Antibody side chains at the surface of CsdE

This site on CsdE, the cysteine desulfurase sulfur acceptor subunit from Erwiniaceae, poses a mixed chemical problem. Acidic side chains and exposed backbone lie beside nonpolar patches, so an antibody must cover the greasy surface while making up for the water it strips from polar groups. All structures and binding changes here are computed, with none measured in the lab.

The target sequence is: MCSSLLAPHPFGEQITVASLTERFSHFHQWEDRYRQLIQLSRQLPALPEALKTADIELSGCENRVWLGSQLREDGALHFYGDSEGRIVRGLLAVLLTAVEGRMPDQLLADDPLTLFDTLGLRAQLSASRSSGLQALADAVRQAARQALTAS

The starting antibody Fv is: VH: QVQLVQSGAEVKKPGSSVKVSCKASGGTFSNSPISWVRQAPGQGLEYLGWIFPTSGIAKYNEKFKGRVTITADKSTSTAYMELSSLRSEDTAVYYCARRVSKKRYSDKFKMYWGQGTMVTVSS VL: DVVMTQSPLSLPVTLGQPASISCRSSQSVVETGIGPYLYWFQQRPGQSPRRLIYKISNRDSGVPDRFSGSGSGTDFTLKISRVEAEDVGVYYCMQLLGLKWTFGQGTKLEIK

Backbone model:
Amino acid sequence: MCSSLLAPHPFGEQITVASLTERFSHFHQWEDRYRQLIQLSRQLPALPEALKTADIELSGCENRVWLGSQLREDGALHFYGDSEGRIVRGLLAVLLTAVEGRMPDQLLADDPLTLFDTLGLRAQLSASRSSGLQALADAVRQAARQALTAS
Amino acid sequence: QVQLVQSGAEVKKPGSSVKVSCKASGGTFSNSPISWVRQAPGQGLEYLGWIFPTSGIAKYNEKFKGRVTITADKSTSTAYMELSSLRSEDTAVYYCARRVSKKRYSDKFKMYWGQGTMVTVSS
Amino acid sequence: DVVMTQSPLSLPVTLGQPASISCRSSQSVVETGIGPYLYWFQQRPGQSPRRLIYKISNRDSGVPDRFSGSGSGTDFTLKISRVEAEDVGVYYCMQLLGLKWTFGQGTKLEIK
Repeated sequence: MCSSLLAPHPFGEQITVASLTERFSHFHQWEDRYRQLIQLSRQLPALPEALKTADIELSGCENRVWLGSQLREDGALHFYGDSEGRIVRGLLAVLLTAVEGRMPDQLLADDPLTLFDTLGLRAQLSASRSSGLQALADAVRQAARQALTAS
Repeated sequence: QVQLVQSGAEVKKPGSSVKVSCKASGGTFSNSPISWVRQAPGQGLEYLGWIFPTSGIAKYNEKFKGRVTITADKSTSTAYMELSSLRSEDTAVYYCARRVSKKRYSDKFKMYWGQGTMVTVSS
Repeated sequence: DVVMTQSPLSLPVTLGQPASISCRSSQSVVETGIGPYLYWFQQRPGQSPRRLIYKISNRDSGVPDRFSGSGSGTDFTLKISRVEAEDVGVYYCMQLLGLKWTFGQGTKLEIK
């Protein structure tokens, strides 16, 4: 039986908050963190071109970035996305790990960027990438609000 | 094993209120929404609303606006539906229901229904 | 608001014969990030409802393969290829948009 989830990926199930936290706990230098982001970027499947629509493209980002969502029948949100930049793809993979399969009310109560602080990923990001992370967090919250409003 | 167990049948007078409970056991109570549906004798299914039991965020069918309130108590794993200003046409079996998945990435869901609570409104 | 319209509302069928139930949505069922999704439910006499079909054509666990769902846009159909005595009951289509449920009126299936 085929999955009905759009653009499935390993983040949130195969790659978890706990597993990322363990990996990053061993890094003492910023370069190790960046290397891991590149590795995570390679594990993010490319988004099919049919899904790269204007309505899921984020504005205000240096690289083109897409973040889409799908409300599952159990009320949880599935997220998917892509970017043209490898570091941004790695940051997106971390975001997807933090938010995948969570309920809309949980997503509105929690800051999705908390995981980035836990992993030590915010302090050395450029202003453009920090702004892009905030735009992604805002898009996550908007998807959650839309799910509740339409319900 | 997920189960939804509802409170017992009630007989009410017009103008009063009724509060039906729905206790969830087995599986994870905290996250999946609980929905409420009713069925008048010989009639079809009618949606009342839903609640996220962890946050208490709820929304209602506009037909019942102002008369229905859905709440949850996390400590007892119980959701409640209260219908006020009862009328004879509110006589129905009231059901709670829930959709759950075993895995975060599954598109296969099981749906669970409570056994139903008969509410009779008569003078 | 969306209206789900079933026909027929009463369906007497001879055992072993096929049955077909139609459901029409007042708005097109076009999957977005929040639905709408189309379900079919069965309610046997004296029982709670039971989901048969989710997302138009997928049979729920334990549902016999004589039940099938089809359709697109605004028009959907539940078919029973050979009606058995245990199939007596009321059948509902339902649209799920976000967390909101919208039921059709129901179709009462009876054995002639």

Numbering is sequential along each chain. In the starting model, light-chain Tyr39 and Arg51 meet target Glu73, while heavy-chain Phe52 rests against target Met103, Pro104, Asp105 and Leu148. Each variant is built on, and compared with, the best design so far, called the incumbent.

Here's my read on light-chain Gly33Ser: probably a gain in predicted affinity. Both residues make a backbone hydrogen bond to the strand at target Leu71, so no new contact explains it. Serine is less flexible than glycine and may steady the loop. This variant becomes the incumbent.

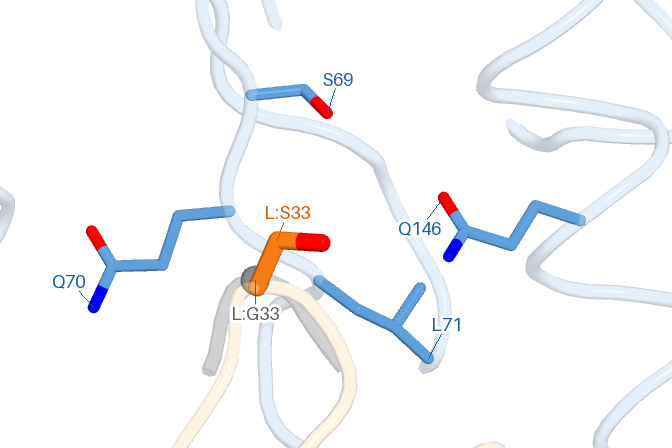
Light-chain Gly33Ser near target Ser69, Gln70, Leu71 and Gln146, with the old side chain gray, the new one orange and target residues blue. In every panel, a dashed line is a polar contact in that particular model; the text goes by what most predictions agree on, which may be fewer bonds.

Introducing heavy-chain Ser55Asp + light-chain Tyr39Trp is predicted to lower binding sharply. Ser55 hydrogen-bonds to target Asp105, and Tyr39 to target Glu73. The variant cannot be placed reliably, so its contacts are unknown. Aspartate could repel Asp105, and tryptophan lacks tyrosine's hydroxyl, but neither swap can be blamed alone. The incumbent stays.

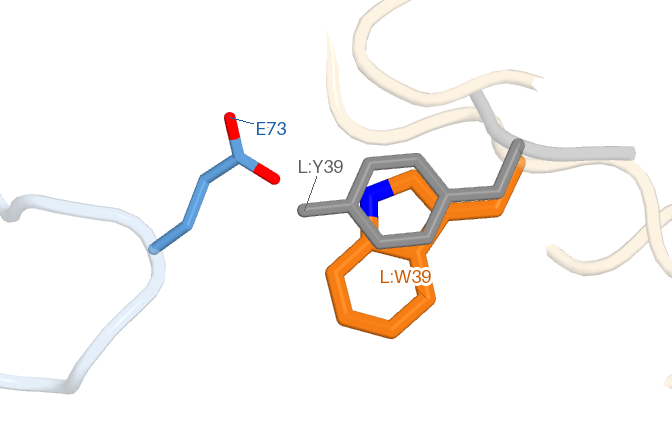
Light-chain Tyr39Trp beside target Glu73, with the variant laid onto the earlier design's pose.

Under heavy-chain Asp107Ser, the computed affinity hardly moves. Aspartate lies against target Ser3 and Leu5, whereas serine keeps only Leu5. The acidic group appears dispensable, but the swap is not kept.

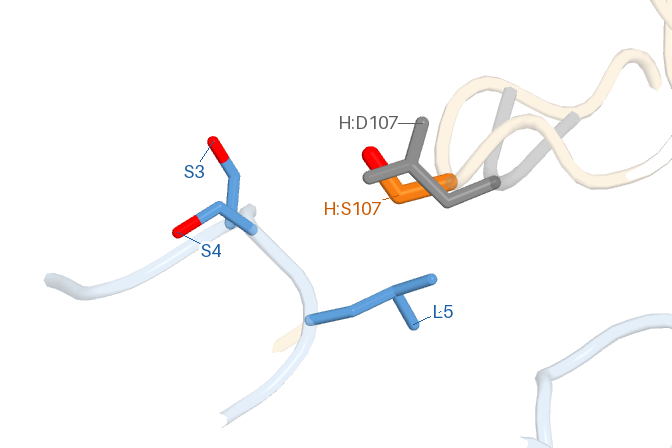
Heavy-chain Asp107Ser beside target Ser3, Ser4 and Leu5.

My read on light-chain Leu97Trp is probably no real difference in predicted binding. Either side chain only grazes target Ala150 and Ser151. Elsewhere, heavy-chain Ile57 gains contact with target Leu148 while other contacts lapse, including heavy-chain Lys59's hydrogen bond to that residue. Leucine stays.

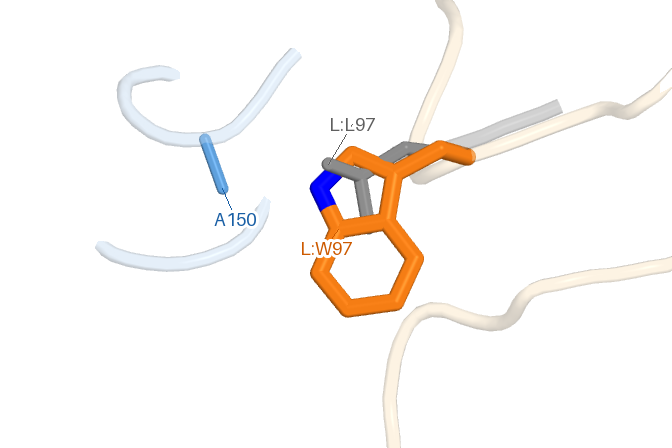
Light-chain Leu97Trp near target Ala150.

Introducing light-chain Ile34Trp is expected to leave binding intact. Isoleucine touches target Leu71 and Ala147, and tryptophan extends that footprint to Gln146 and Ala150, with mixed changes elsewhere. Covering more surface need not improve a design, and isoleucine is retained.

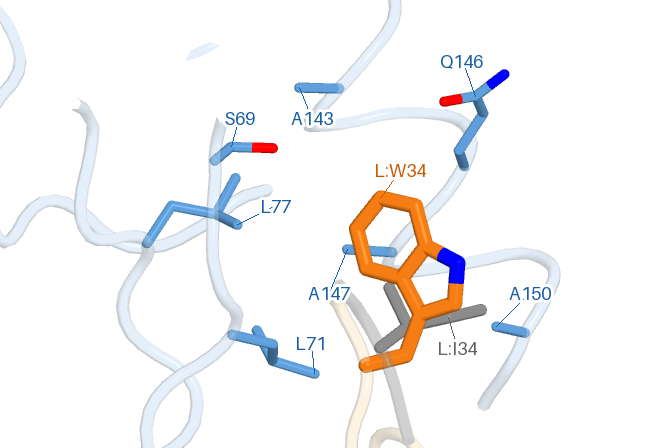
Light-chain Ile34Trp among target residues including Leu71, Gln146, Ala147 and Ala150.

Under heavy-chain Asp107Lys, modelled affinity stays about level. Lysine gives up aspartate's packing against target Ser3 and Leu5 and merely brushes Ser3 and Ser4. Negative, neutral and positive residues fare alike here, suggesting that charge matters little. The incumbent stands.

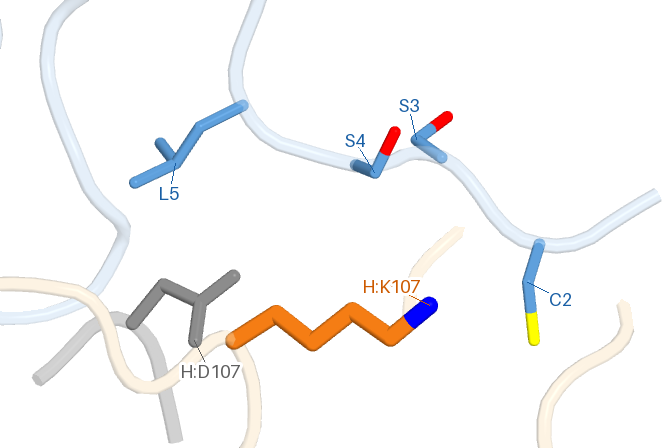
Heavy-chain Asp107Lys near target Cys2, Ser3, Ser4 and Leu5.

Here's my read on heavy-chain Arg104Lys + Ser106Thr: probably no real change in computed affinity. Position 104 trades a glancing contact with target Arg72 for one with Glu13, while position 106 still skims Arg72. Both swaps largely preserve their residue's chemistry, and neither is carried forward.

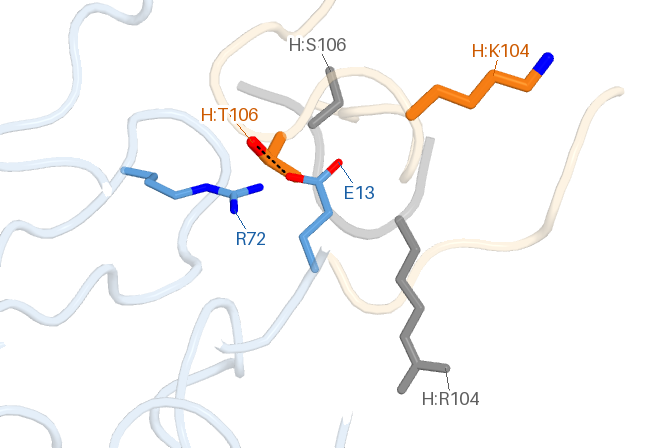
Heavy-chain Arg104Lys + Ser106Thr near target Glu13 and Arg72, with the old binder laid onto the new pose.

Introducing heavy-chain Lys59Tyr + Tyr105Arg is predicted to weaken binding greatly. In the incumbent, Lys59 hydrogen-bonds to the backbone of target Leu148 and Thr149, and Tyr105 lies against target Glu13 and Glu100. Arginine might seem suited to those acids, yet no trustworthy bound arrangement emerges. Losing the lysine's bonds, the ring's packing or both could be responsible. The pair is dropped.

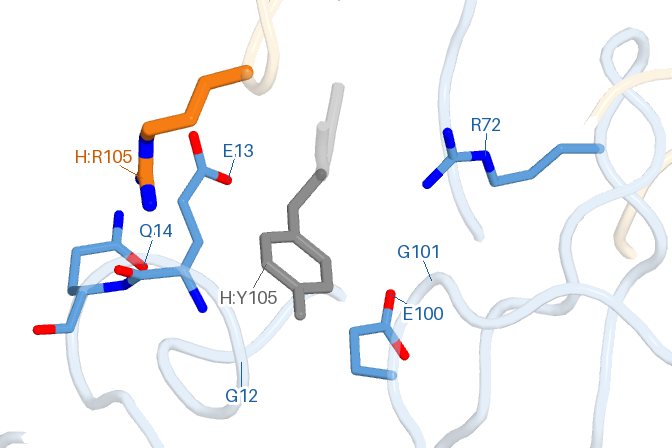
Heavy-chain Tyr105Arg laid onto the earlier design's pose, near target Gly12, Glu13, Arg72 and Glu100.

Under heavy-chain Pro33Asn, predicted affinity moves downward. Proline lightly touches target Asp74 and Gly75, and asparagine only Asp74. Hydrogen bonds appear elsewhere, but heavy-chain Lys59 loses its bond to target Thr149. Proline's rigid ring may help shape the loop, and it remains in place.

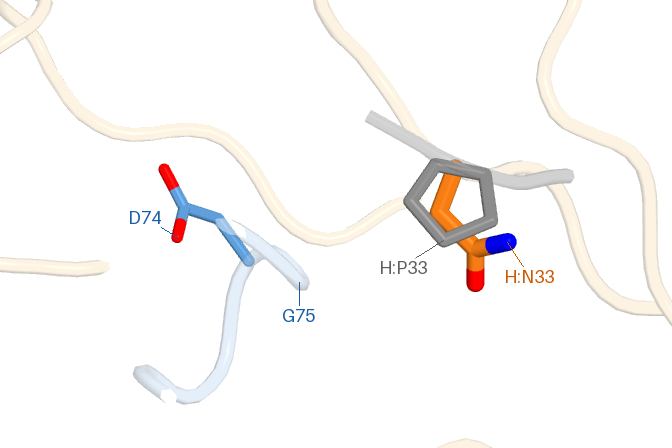
Heavy-chain Pro33Asn beside target Asp74 and Gly75.

I read light-chain Tyr54Asn as probably making no difference to modelled binding. This framework position makes only marginal contact with target Glu73 either way, so the ring seems to add little. The incumbent is unchanged.

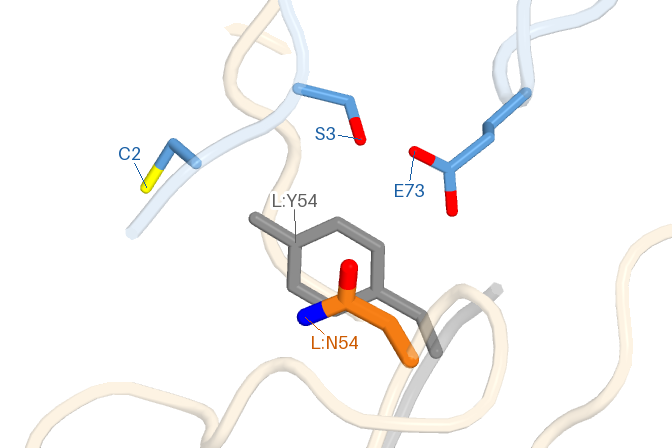
Light-chain Tyr54Asn near target Cys2, Ser3 and Glu73.

Introducing light-chain Lys100Arg is expected to leave binding much as it is. Both long, positive side chains rest against Ser151, the target's terminal residue, and appear interchangeable. Lysine stays.

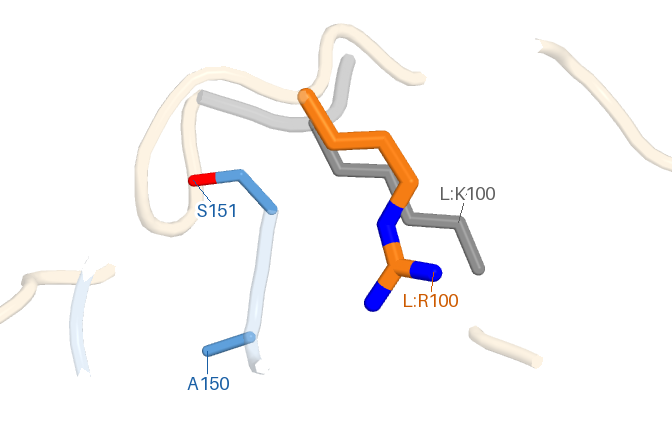
Light-chain Lys100Arg beside target Ala150 and Ser151.

Under heavy-chain Lys103Ser, computed affinity moves upward. Lysine has no consistent target contact, and serine only grazes target Arg72. Their heavy-chain neighbours change more: Ser101 gains a hydrogen bond to target Asp74, Arg104 settles against target Gly101, and Tyr105 bonds to the backbone of target Gly12. Although some other contacts are lost, the smaller residue plausibly lets the loop seat better. This variant is the new incumbent.

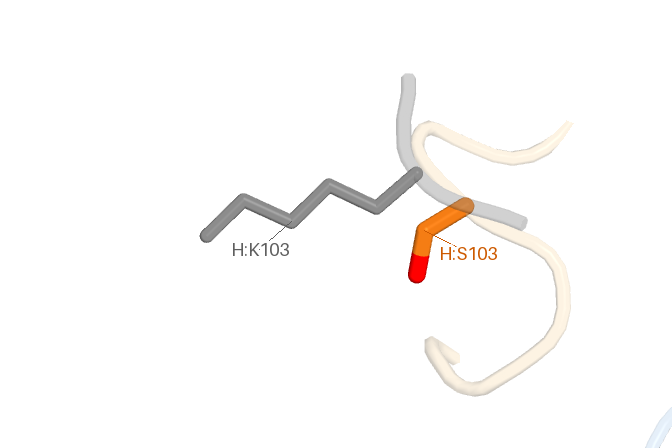
Heavy-chain Lys103Ser, with no target residue close enough to be drawn.

Here's my read on light-chain Pro36Asn: probably no real difference in predicted affinity. Neither residue steadily engages the target, and nearby light-chain Ile34 simply exchanges target Leu71 for Ala150. Proline is retained.

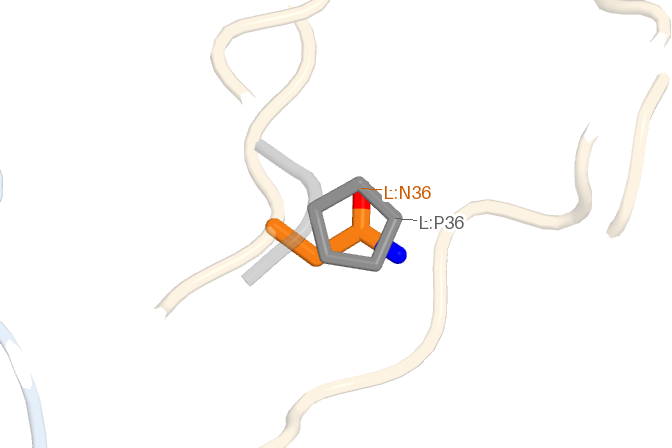
Light-chain Pro36Asn, with no target residue within drawing range.

Introducing light-chain Tyr54Asn, now on the updated incumbent, is again predicted to leave binding intact. Both residues remain at the fringe of target Glu73, consistent with a minor role. The swap is set aside.

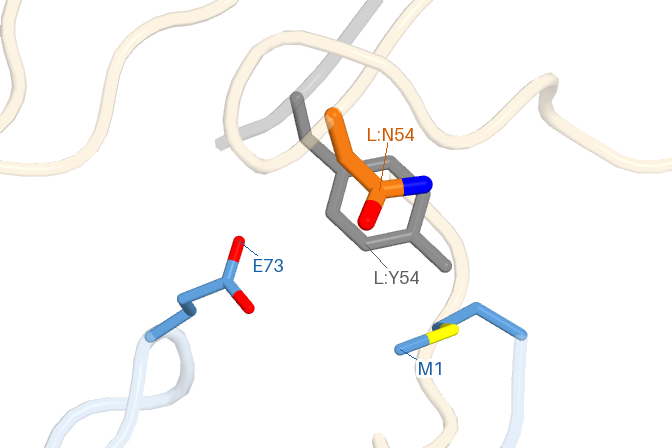
Light-chain Tyr54Asn near target Met1 and Glu73.

Under heavy-chain Arg99Leu + Phe109Val, modelled affinity rises. Leucine gives up arginine's hydrogen bond to the backbone of target Glu73 but still lies against Glu73 and Asp74. Valine touches both acids, where phenylalanine reaches only Glu73. Compact nonpolar side chains may fit this target loop better while the light chain satisfies Glu73's charge. The credit belongs to the pair, and both swaps enter the incumbent.

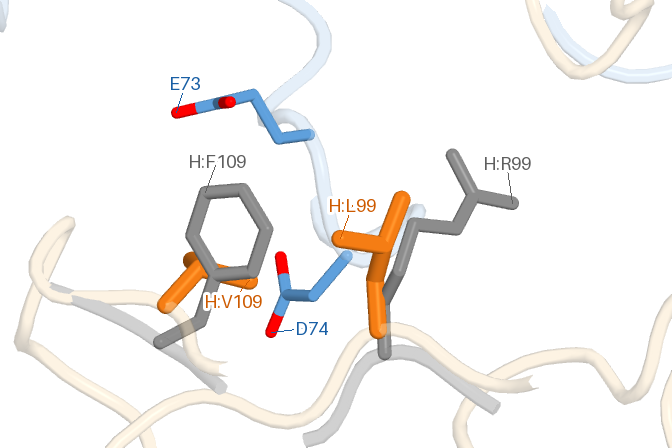
Heavy-chain Arg99Leu + Phe109Val beside target Glu73 and Asp74.

My read on heavy-chain Asn31Ile is probably no real change in computed binding. Isoleucine turns a faint contact with target Met103 into proper packing. That is a reasonable nonpolar match, but it brings no evident benefit and is not kept.

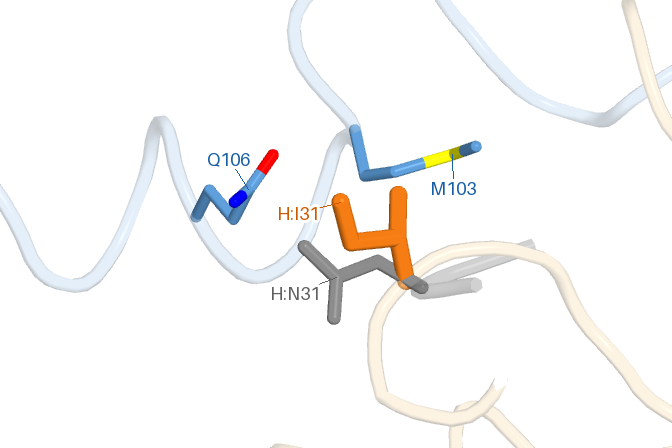
Heavy-chain Asn31Ile near target Met103 and Gln106.

Introducing heavy-chain Phe52Glu + Leu99Lys is predicted to lower binding severely. Glutamate loses the ring's contacts with target Pro104 and Leu148 and brings negative charge close to target Asp105. Lysine restores the backbone bond to target Glu73 but loses contact with Asp74, and heavy-chain Ser101 and Arg104 lose hydrogen bonds too. Repulsion and poorer packing are likely causes, though the swaps cannot be separated. The incumbent holds.

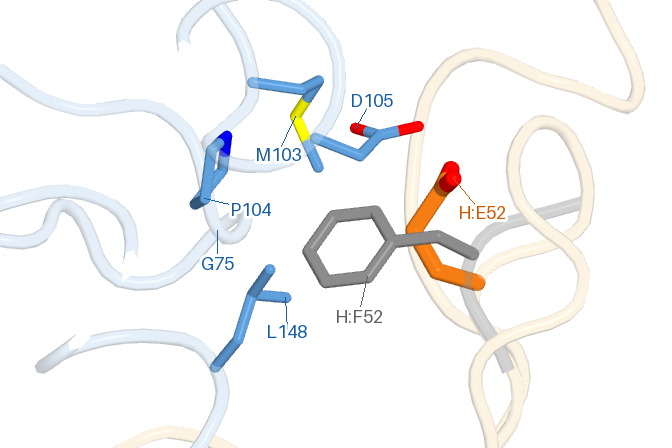
Heavy-chain Phe52Glu among target Gly75, Met103, Pro104, Asp105 and Leu148.

The best design carries light-chain Gly33Ser with heavy-chain Lys103Ser + Arg99Leu + Phe109Val. Its interface is confidently modelled, and it is predicted to bind far better than the start.

Its sequence is: VH: QVQLVQSGAEVKKPGSSVKVSCKASGGTFSNSPISWVRQAPGQGLEYLGWIFPTSGIAKYNEKFKGRVTITADKSTSTAYMELSSLRSEDTAVYYCARLVSKSRYSDKVKMYWGQGTMVTVSS VL: DVVMTQSPLSLPVTLGQPASISCRSSQSVVETSIGPYLYWFQQRPGQSPRRLIYKISNRDSGVPDRFSGSGSGTDFTLKISRVEAEDVGVYYCMQLLGLKWTFGQGTKLEIK

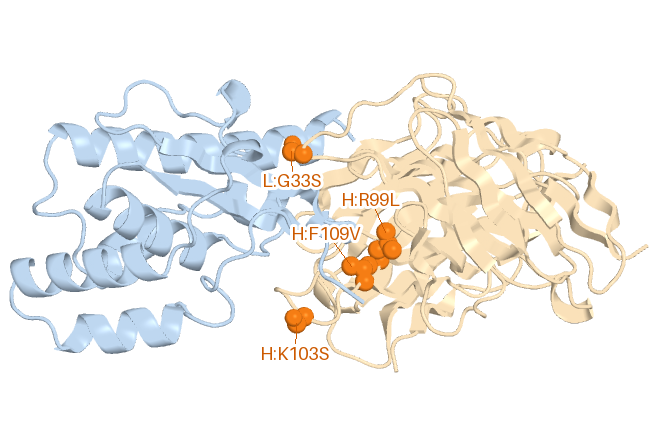
The whole final complex, with the target pale blue, the binder pale orange and side chains that differ from the start as orange spheres.

The predictions favor a binder that surrounds target Glu73 and Asp74. Light-chain Arg51 and Lys55 supply salt bridges to Glu73, light-chain Tyr39 and heavy-chain Ser101 offer hydroxyls, and heavy-chain positions 99 and 109 do well as a compact nonpolar pair. The favored design also has an aromatic ring at heavy-chain 52 for the patch around target Pro104 and Leu148, and a small hydrogen-bond donor at heavy-chain 55 for target Asp105. Serine is preferred at light-chain 33 and heavy-chain 103, and proline at heavy-chain 33, perhaps for loop shape.

Extra bulk at light-chain 34 or 97 brings no predicted reward. Avoid placing acids beside target Asp105, and be wary of replacing light-chain Tyr39 or heavy-chain Lys59 and Tyr105, remembering that these warnings come from paired swaps.